Engineer: The target is the transcriptional regulator MraZ from Neisseriaceae: MFGGVHELSIDSKGRLAIPAKFRDLLVRHYTPSLVVTVEARTHLVMYPEAEWQKTAENLQAMNVSGNPAARMFRDLMLNHAETLDLDASGRILLPPSLRRRVQFDKEVTLVGRADRLELWNRERWEANMNAVLDMDPDELAEQLDKAGFRL

The starting minibinder is: GIKETREAIVWLENMLQVLSEKLEKALADPDGDPAEIAWLRKVMSMFRQMKGNNEKLLPVARAAAAANGVSEDDN

Co-folded model of the target and the binder:
């Protein structure tokens, strides 16, 4: 399971060093590669190849009839997906097109999400966190319950 | 299911990491806002309880998946 919140930097060539604990999980349970795509304008999502295959199958099976937003979401994720190999130093090269789409700066936050990773502009990650943390705790509990978290 | 329960546990761990760092910073600040400290403690307590509840569910979800012939990774 990928977990933790990691503050990282993208180098001048667009490379990101994947933390050792995530590299270890990839080598042990998957392949030394990540499929990177877009699900929102706020962040990139990154999957081990096997997890991407499951996700892609679910997206292809999705009934988008009469729902232009759902169709756009499916096509966004499928059409922008790129497989990136870890190099000998444990880095991936982020495609410029994906970096521009989410308006990355040098400073990023890598977040573990069990079977996938998320990569955020650091400032946007902090804004997202502050929006969650600014909620009244009882309202936050209600929203998490609606999202399927067990209370 | 197992996948959703694992995702919830990881999300809660990530939030507790972020909140713990914010709390340490606020406590170290001599001008730290008492209302912020109280809020952080309340939300962290809530997240710890939620994480514990989801951790109790993980064995139950695994037993249900096995009974239905659905296997999780056995790596």
């Amino acid at each position: 399971m990928f977990g933790g919140v990691h503050e990282l930097s993208i180098d001048s060539k667009g490379r990101l060093a994947i933390p050792a604990k995530f590299r270890d999980l990839l080598v042990r349970h998957y392949t030394p590669s990540l499929v990177v795509t877009v699900e929102a304008r706020t962040h990139l999502v990154m999957y081990p190849e096997a997890e991407w295959q499951k996700t892609a199958e679910n997206l292809q099976a999705m009934n988008v009839s009469g729902n232009p937003a759902a169709r756009m979401f499916r096509d966004l994720m499928l059409n922008h997906a790129e497989t990136l190999d870890l190099d000998a130093s444990g880095r991936i090269l982020l495609p410029p097109s994906l970096r521009r789409r989410v308006q990355f700066d040098k400073e990023v936050t890598l977040v573990g999400r069990a079977d996938r990773l998320e990569l955020w502009n650091r400032e946007r990650w902090e804004a997202n966190m502050n929006a969650v943390l600014d909620m009244d705790p009882d309202e936050l509990a209600e929203q998490l319950d609606k999202a399927g978290f067990r209370l | 299911g197992i996948k959703e329960t694992r995702e919830a546990i990881v999300w809660l761990e990530n939030m507790l990491q972020v909140l713990s760092e914010k709390l340490e910073k606020a406590l170290a600040d001599p001008d730290g806002d008492p209302a912020e400290i109280a809020w952080l403690r309340k939300v962290m307590s809530m997240f710890r309880q939620m994480k514990g509840n989801n951790e109790k569910l993980l064995p139950v979800a695994r037993a249900a998946a096995a009974a239905n012939g659905v296997s999780e990774d056995d790596n």

How does it sit?

Analyst: Two helices do the work. On the binder's first, V10 lies against target R113 and A114, while A8, W11 and L12 gather around target F149. Binder N14 and Q17 hydrogen-bond to the target backbone at G4, G112 and V5. On the second helix, W39, V43, M46, F47 and M50 cover a hydrophobic stretch of the target from L133 to L151. These structures, and every binding effect I describe, are computed rather than measured.

Engineer: Each trial makes swaps in the binder and is compared with the template, the best design so far. Is M46->D bad news for binding?

Analyst: Yes, the prediction is worse, so the template stays. Binder M46, on the second helix, rests against target L140 and A141, and the variant has no reliable placement. Aspartate is short and charged, so it probably gives up that nonpolar contact and resists being buried.

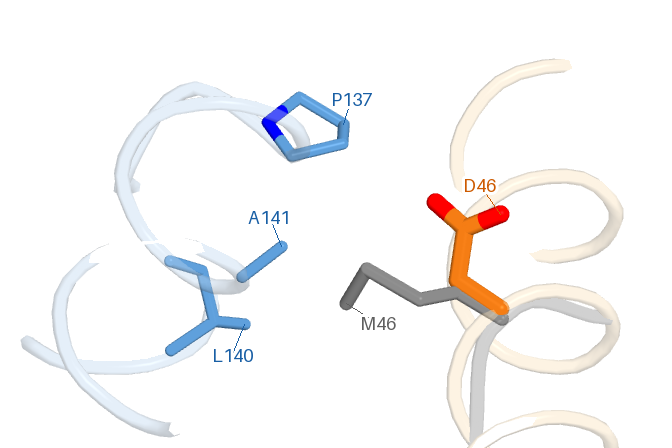
M46->D overlaid on the earlier pose, with the old side chain gray, the new one orange, and target P137, L140 and A141 blue. Here and below, any dashes link polar atoms that lie close in one sampled model; the text goes by what most predictions agree on, which may be fewer bonds.

Engineer: Does L19->I/M50->D favour or disfavour binding?

Analyst: It disfavours predicted binding, and we keep neither swap. Binder L19 touches target L133, and binder M50 nestles among target L144, F149 and L151. The variant's position is uncertain. A charge among those greasy side chains is my suspect, but the two effects can't be separated.

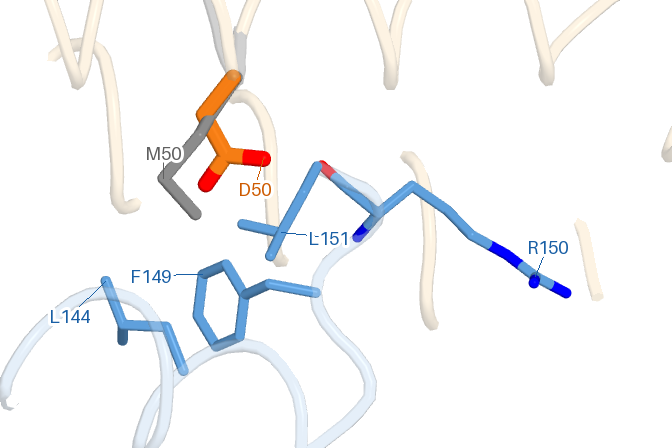
M50->D overlaid on the earlier pose, with target L144, F149, R150 and L151.

Engineer: How's binding affected by F47->L?

Analyst: Negatively, in the prediction, so F47 stays. This ring on the binder's second helix leans on target L140 and L144, and with leucine no dependable complex emerges. Leucine is also hydrophobic, which suggests that the ring's size or flat shape matters.

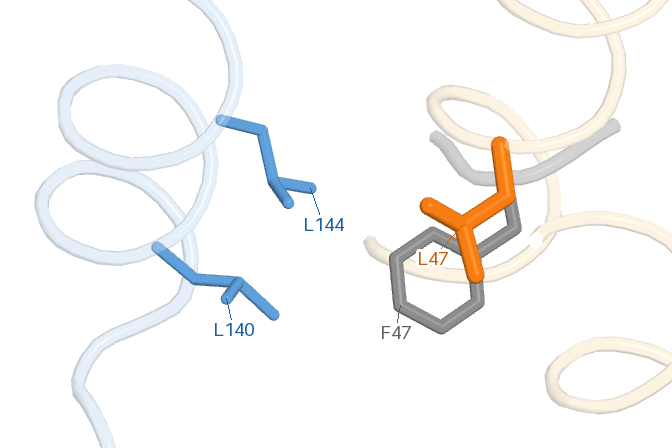
F47->L with target L140 and L144.

Engineer: Compare K42->V with the template. Which should bind more tightly?

Analyst: The template is predicted to, and it stands. Binder K42 only grazes target P137 and D138, which hardly explains why the variant can't be placed with confidence. Valine may suit the second helix less well, and it removes a positive charge near the target's aspartate.

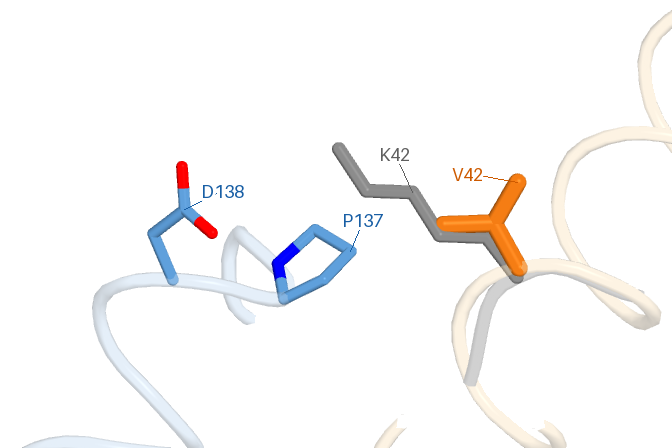
K42->V overlaid on the earlier pose, with target P137 and D138.

Engineer: True or false: L12->M/N54->R would cost some binding.

Analyst: True, predicted binding drops, and the pair is discarded. Binder L12 contacts target F149, while binder N54 lies against target R150 and hydrogen-bonds to its backbone. The variant finds no convincing fit. A new arginine might repel R150, though the methionine could also contribute.

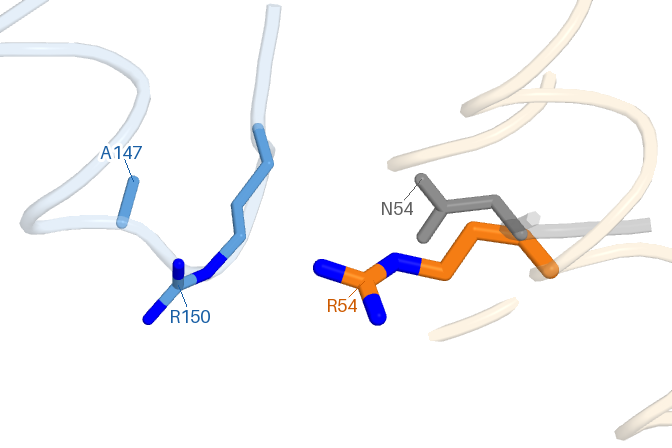
N54->R with target A147 and R150.

Engineer: Is E36->R bad news for binding?

Analyst: No, it's predicted to be good news, and this becomes the template. Binder E36, early in the second helix, has no lasting contact with the target. Arginine forms a salt bridge with target D134 and a hydrogen bond to the backbone of L133. A long, positive side chain seems well matched to this acidic spot.

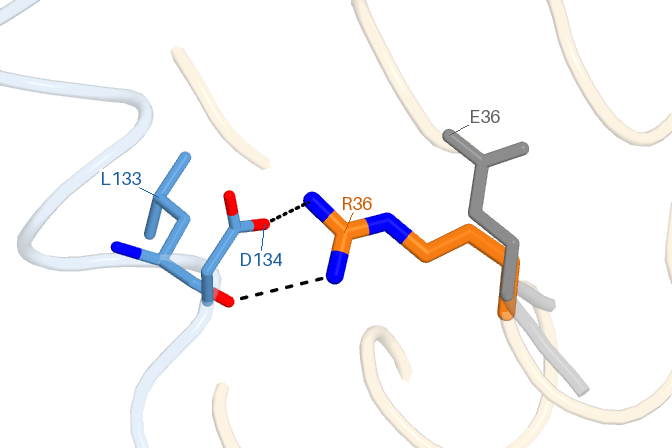
E36->R with target L133 and D134.

Engineer: Comment on whether E7->I/F47->V favours or disfavours binding.

Analyst: It disfavours binding in the model, so the template is unchanged. Binder E7 only brushes target R113 and A114, whereas binder F47 sits on target L140 and L144. No trustworthy pose results. A smaller side chain at 47 fits the leucine result, but isoleucine's share is unknown.

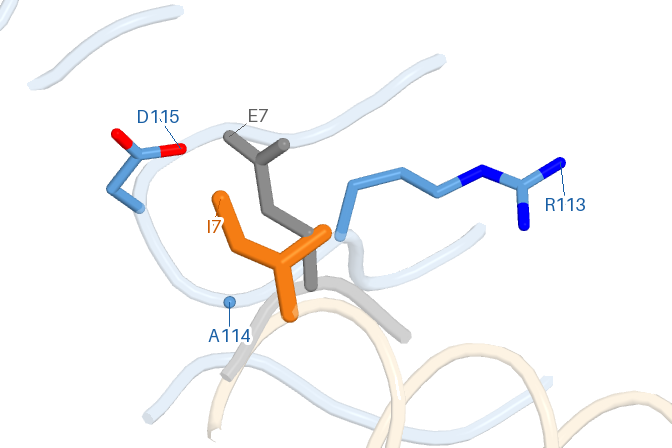
E7->I with target R113, A114 and D115.

Engineer: How's binding affected by A8->K?

Analyst: It isn't, really: the prediction is about level, so alanine stays. Lysine keeps this first-helix position's contact with target F149, and also touches target G148 and hydrogen-bonds to its backbone. However, binder M50 loses touch with F149, so gain and loss may cancel.

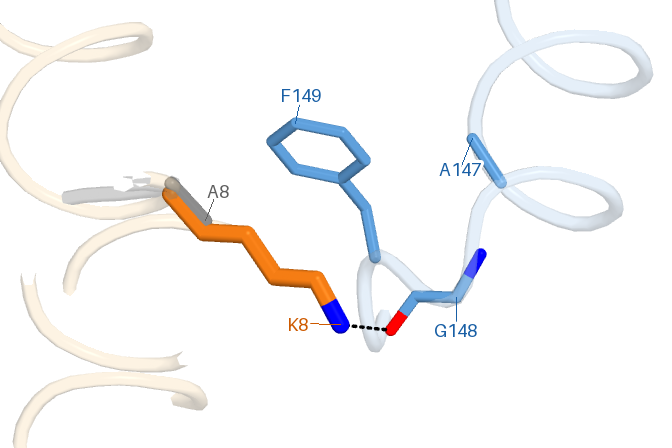
A8->K with target A147, G148 and F149.

Engineer: Which is expected to bind more tightly, A8->Y or the template?

Analyst: The template, by a wide predicted margin, so we keep it. Binder A8 sits against target F149, and tyrosine leaves the binder without a credible placement. Since flexible lysine is tolerated, the trouble is probably a broad, rigid ring crowding F149.

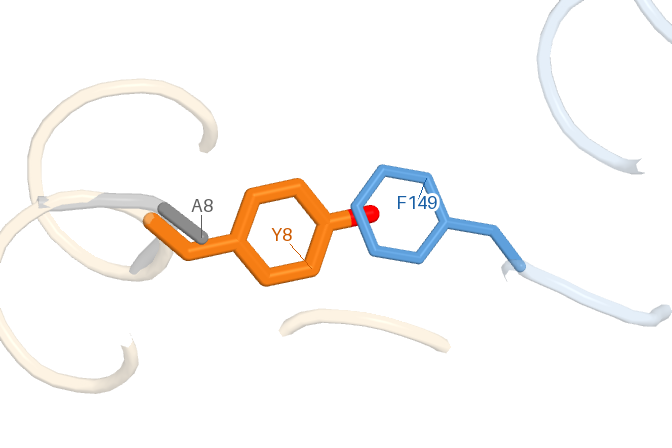
A8->Y with target F149.

Engineer: True or false: V10->L would cost the binder some binding.

Analyst: True, and the predicted loss is large, so V10 stays. This first-helix valine lies against target R113 and A114, and the leucine variant has no well-defined pose. Leucine adds just one carbon but branches farther out, so I infer a tight space.

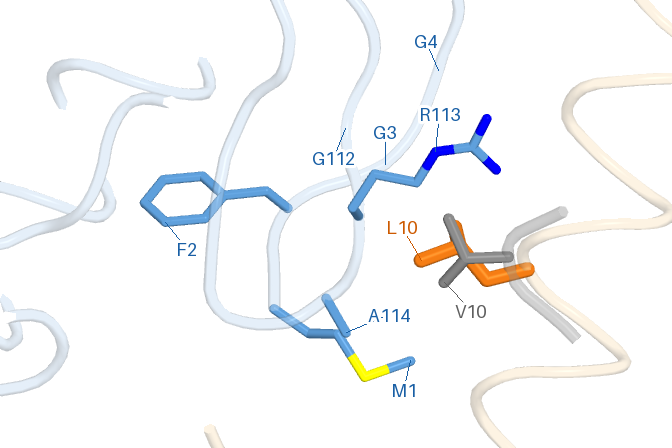
V10->L with target M1, F2, G3, G4, G112, R113 and A114.

Engineer: Is L19->Y bad news for binding?

Analyst: Yes, the prediction is far worse, and the swap is dropped. Binder L19 only skims target L133 in this template, yet the variant can't be docked reliably. So light a contact doesn't explain the damage. Tyrosine might crowd the target or disturb the binder's own helices.

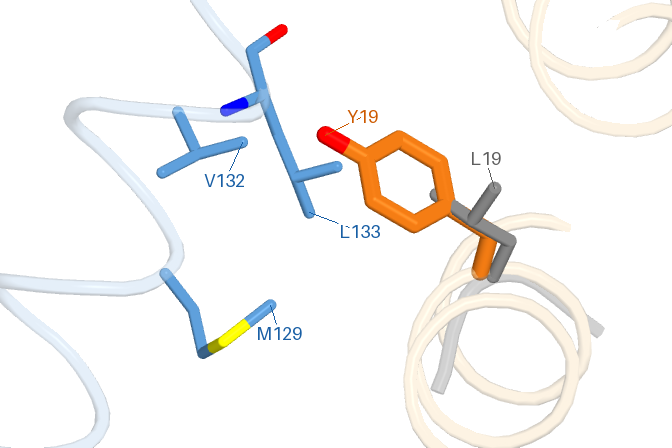
L19->Y overlaid on the earlier pose, with target M129, V132 and L133.

Engineer: Does L40->F/L57->E favour or disfavour binding?

Analyst: It favours predicted binding, and both second-helix swaps join the template. Binder L40 has no regular target contact, while F40 just reaches target L133. Binder E57 lies against target R150 as the leucine does, but offers an opposite charge. Binder V18 also gains contact with target M129. Either swap could be responsible.

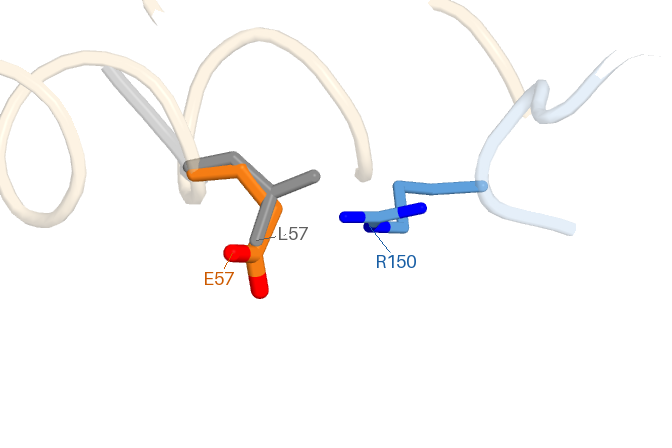
L57->E with target R150.

Engineer: How's binding affected by A8->K on this template?

Analyst: Positively, by the prediction, and K8 is carried forward. Lysine again keeps target F149 and adds contact and a backbone hydrogen bond with G148. This time binder M50 doesn't lose F149, binder K42 forms a salt bridge with target D138, and binder W39 reaches target V132. Against that, binder N54 lets go of target R150, and binder E7 sits near the like-charged target D115. A swap's value evidently can depend on the rest of the binder.

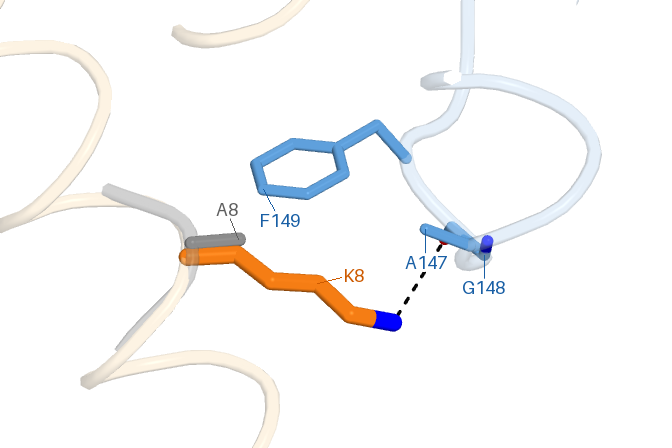
A8->K with target A147, G148 and F149.

Engineer: Compare E7->D/R36->Y with the template. Which should bind more tightly?

Analyst: The template is predicted to, so it stays. Aspartate at binder position 7 remains an acid near target D115. Binder R36 touches target L133 and hydrogen-bonds to its backbone, while tyrosine makes no persistent contact. That loss is the likelier cause, though it isn't isolated.

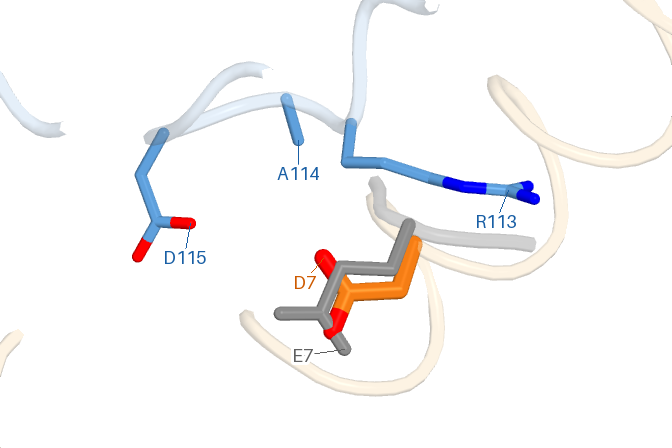
E7->D with target R113, A114 and D115.

Engineer: True or false: L12->I/S45->P would cost some binding.

Analyst: False; predicted binding improves, and both enter the template. Binder I12 touches target F149 as leucine does, and neither serine nor proline at 45 holds a target contact. Elsewhere, binder N54 regains target R150, and binder W39 trades target V132 for L140. Binder K42 loses its salt bridge, and K8 lies less closely against target G148. Proline can kink a helix and might reseat the second one, but the contacts give no clear cause.

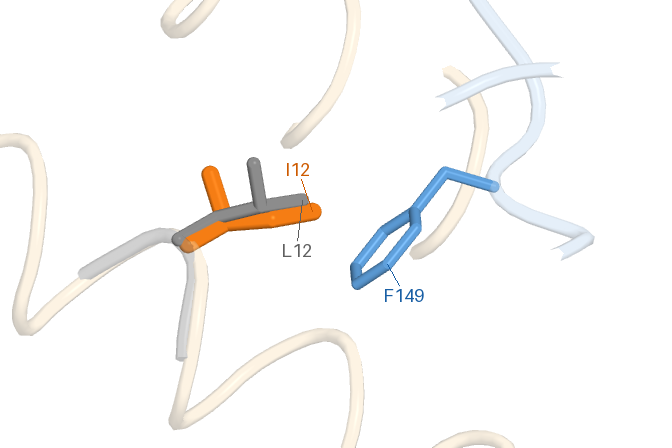
L12->I with target F149.

Engineer: Is V60->A bad news for binding?

Analyst: No, neither good nor bad in the prediction, so valine stays. Position 60 is on the binder's third helix, and neither side chain engages the target, which probably explains why trimming it matters little.

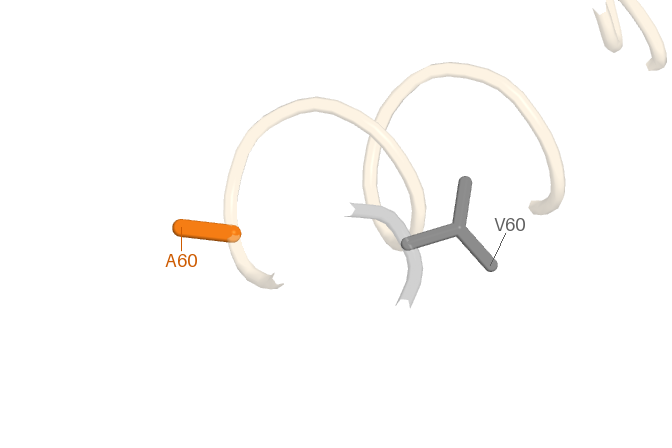
V60->A with the old binder overlaid on the new pose and no target residue near enough to draw.

Engineer: Comment on whether N54->F/P59->A favours or disfavours binding.

Analyst: It disfavours predicted binding, and neither is kept. Binder F54 touches target F149 but gives up asparagine's contact and backbone hydrogen bond with target R150. Binder N53 and E57 also lose R150, and N53 loses its hydrogen bond to target L151, although binder M46 gains contact with L151. The grip on the target's tail seems to loosen. Position 59, in a binder loop, stays off the target, but losing proline could matter indirectly.

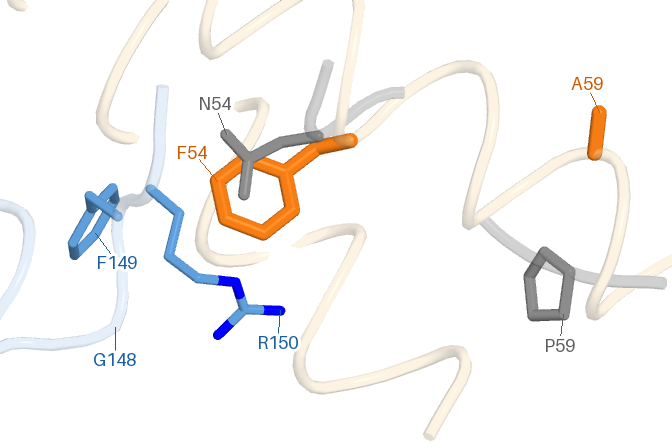
N54->F/P59->A with target G148, F149 and R150.

Engineer: Which design is best overall?

Analyst: The one carrying A8->K/L12->I/E36->R/L40->F/S45->P/L57->E. It is predicted to bind far better than the start, with a confidently modelled interface.

Its sequence is: GIKETREKIVWIENMLQVLSEKLEKALADPDGDPARIAWFRKVMPMFRQMKGNNEKELPVARAAAAANGVSEDDN

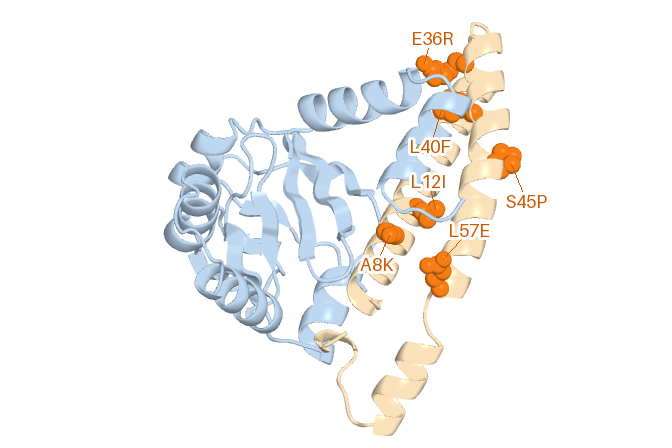
The whole final complex, with the target pale blue, the binder pale orange, and side chains that differ from the start as orange spheres.

Engineer: So what does this target want from a binder?

Analyst: The predictions favour a hydrophobic centre with closely fitted side chains. That means compact valine at binder position 10, leucine at 19, methionine at 46 and phenylalanine at 47. Binder W11, I12 and M50 surround target F149, and W39 covers target L133, P137 and L140. Binder N14 and Q17 keep their backbone hydrogen bonds, though those two, like the tryptophans, are never varied.

Around the rim, they favour polar groups with partners: binder R36 for target D134 and the L133 backbone, K8 for the G148 backbone in the right context, and N53 and N54 for the backbone of L151 and R150. Binder E57 ends up in a salt bridge with target R150, although its separate benefit is unproven.

They argue against aspartate in the hydrophobic patch, a smaller side chain at 47, valine at 42, leucine at 10, and tyrosine at 8 or 19. Replacing N54 or R36 also looks unwise, though that evidence comes from paired swaps.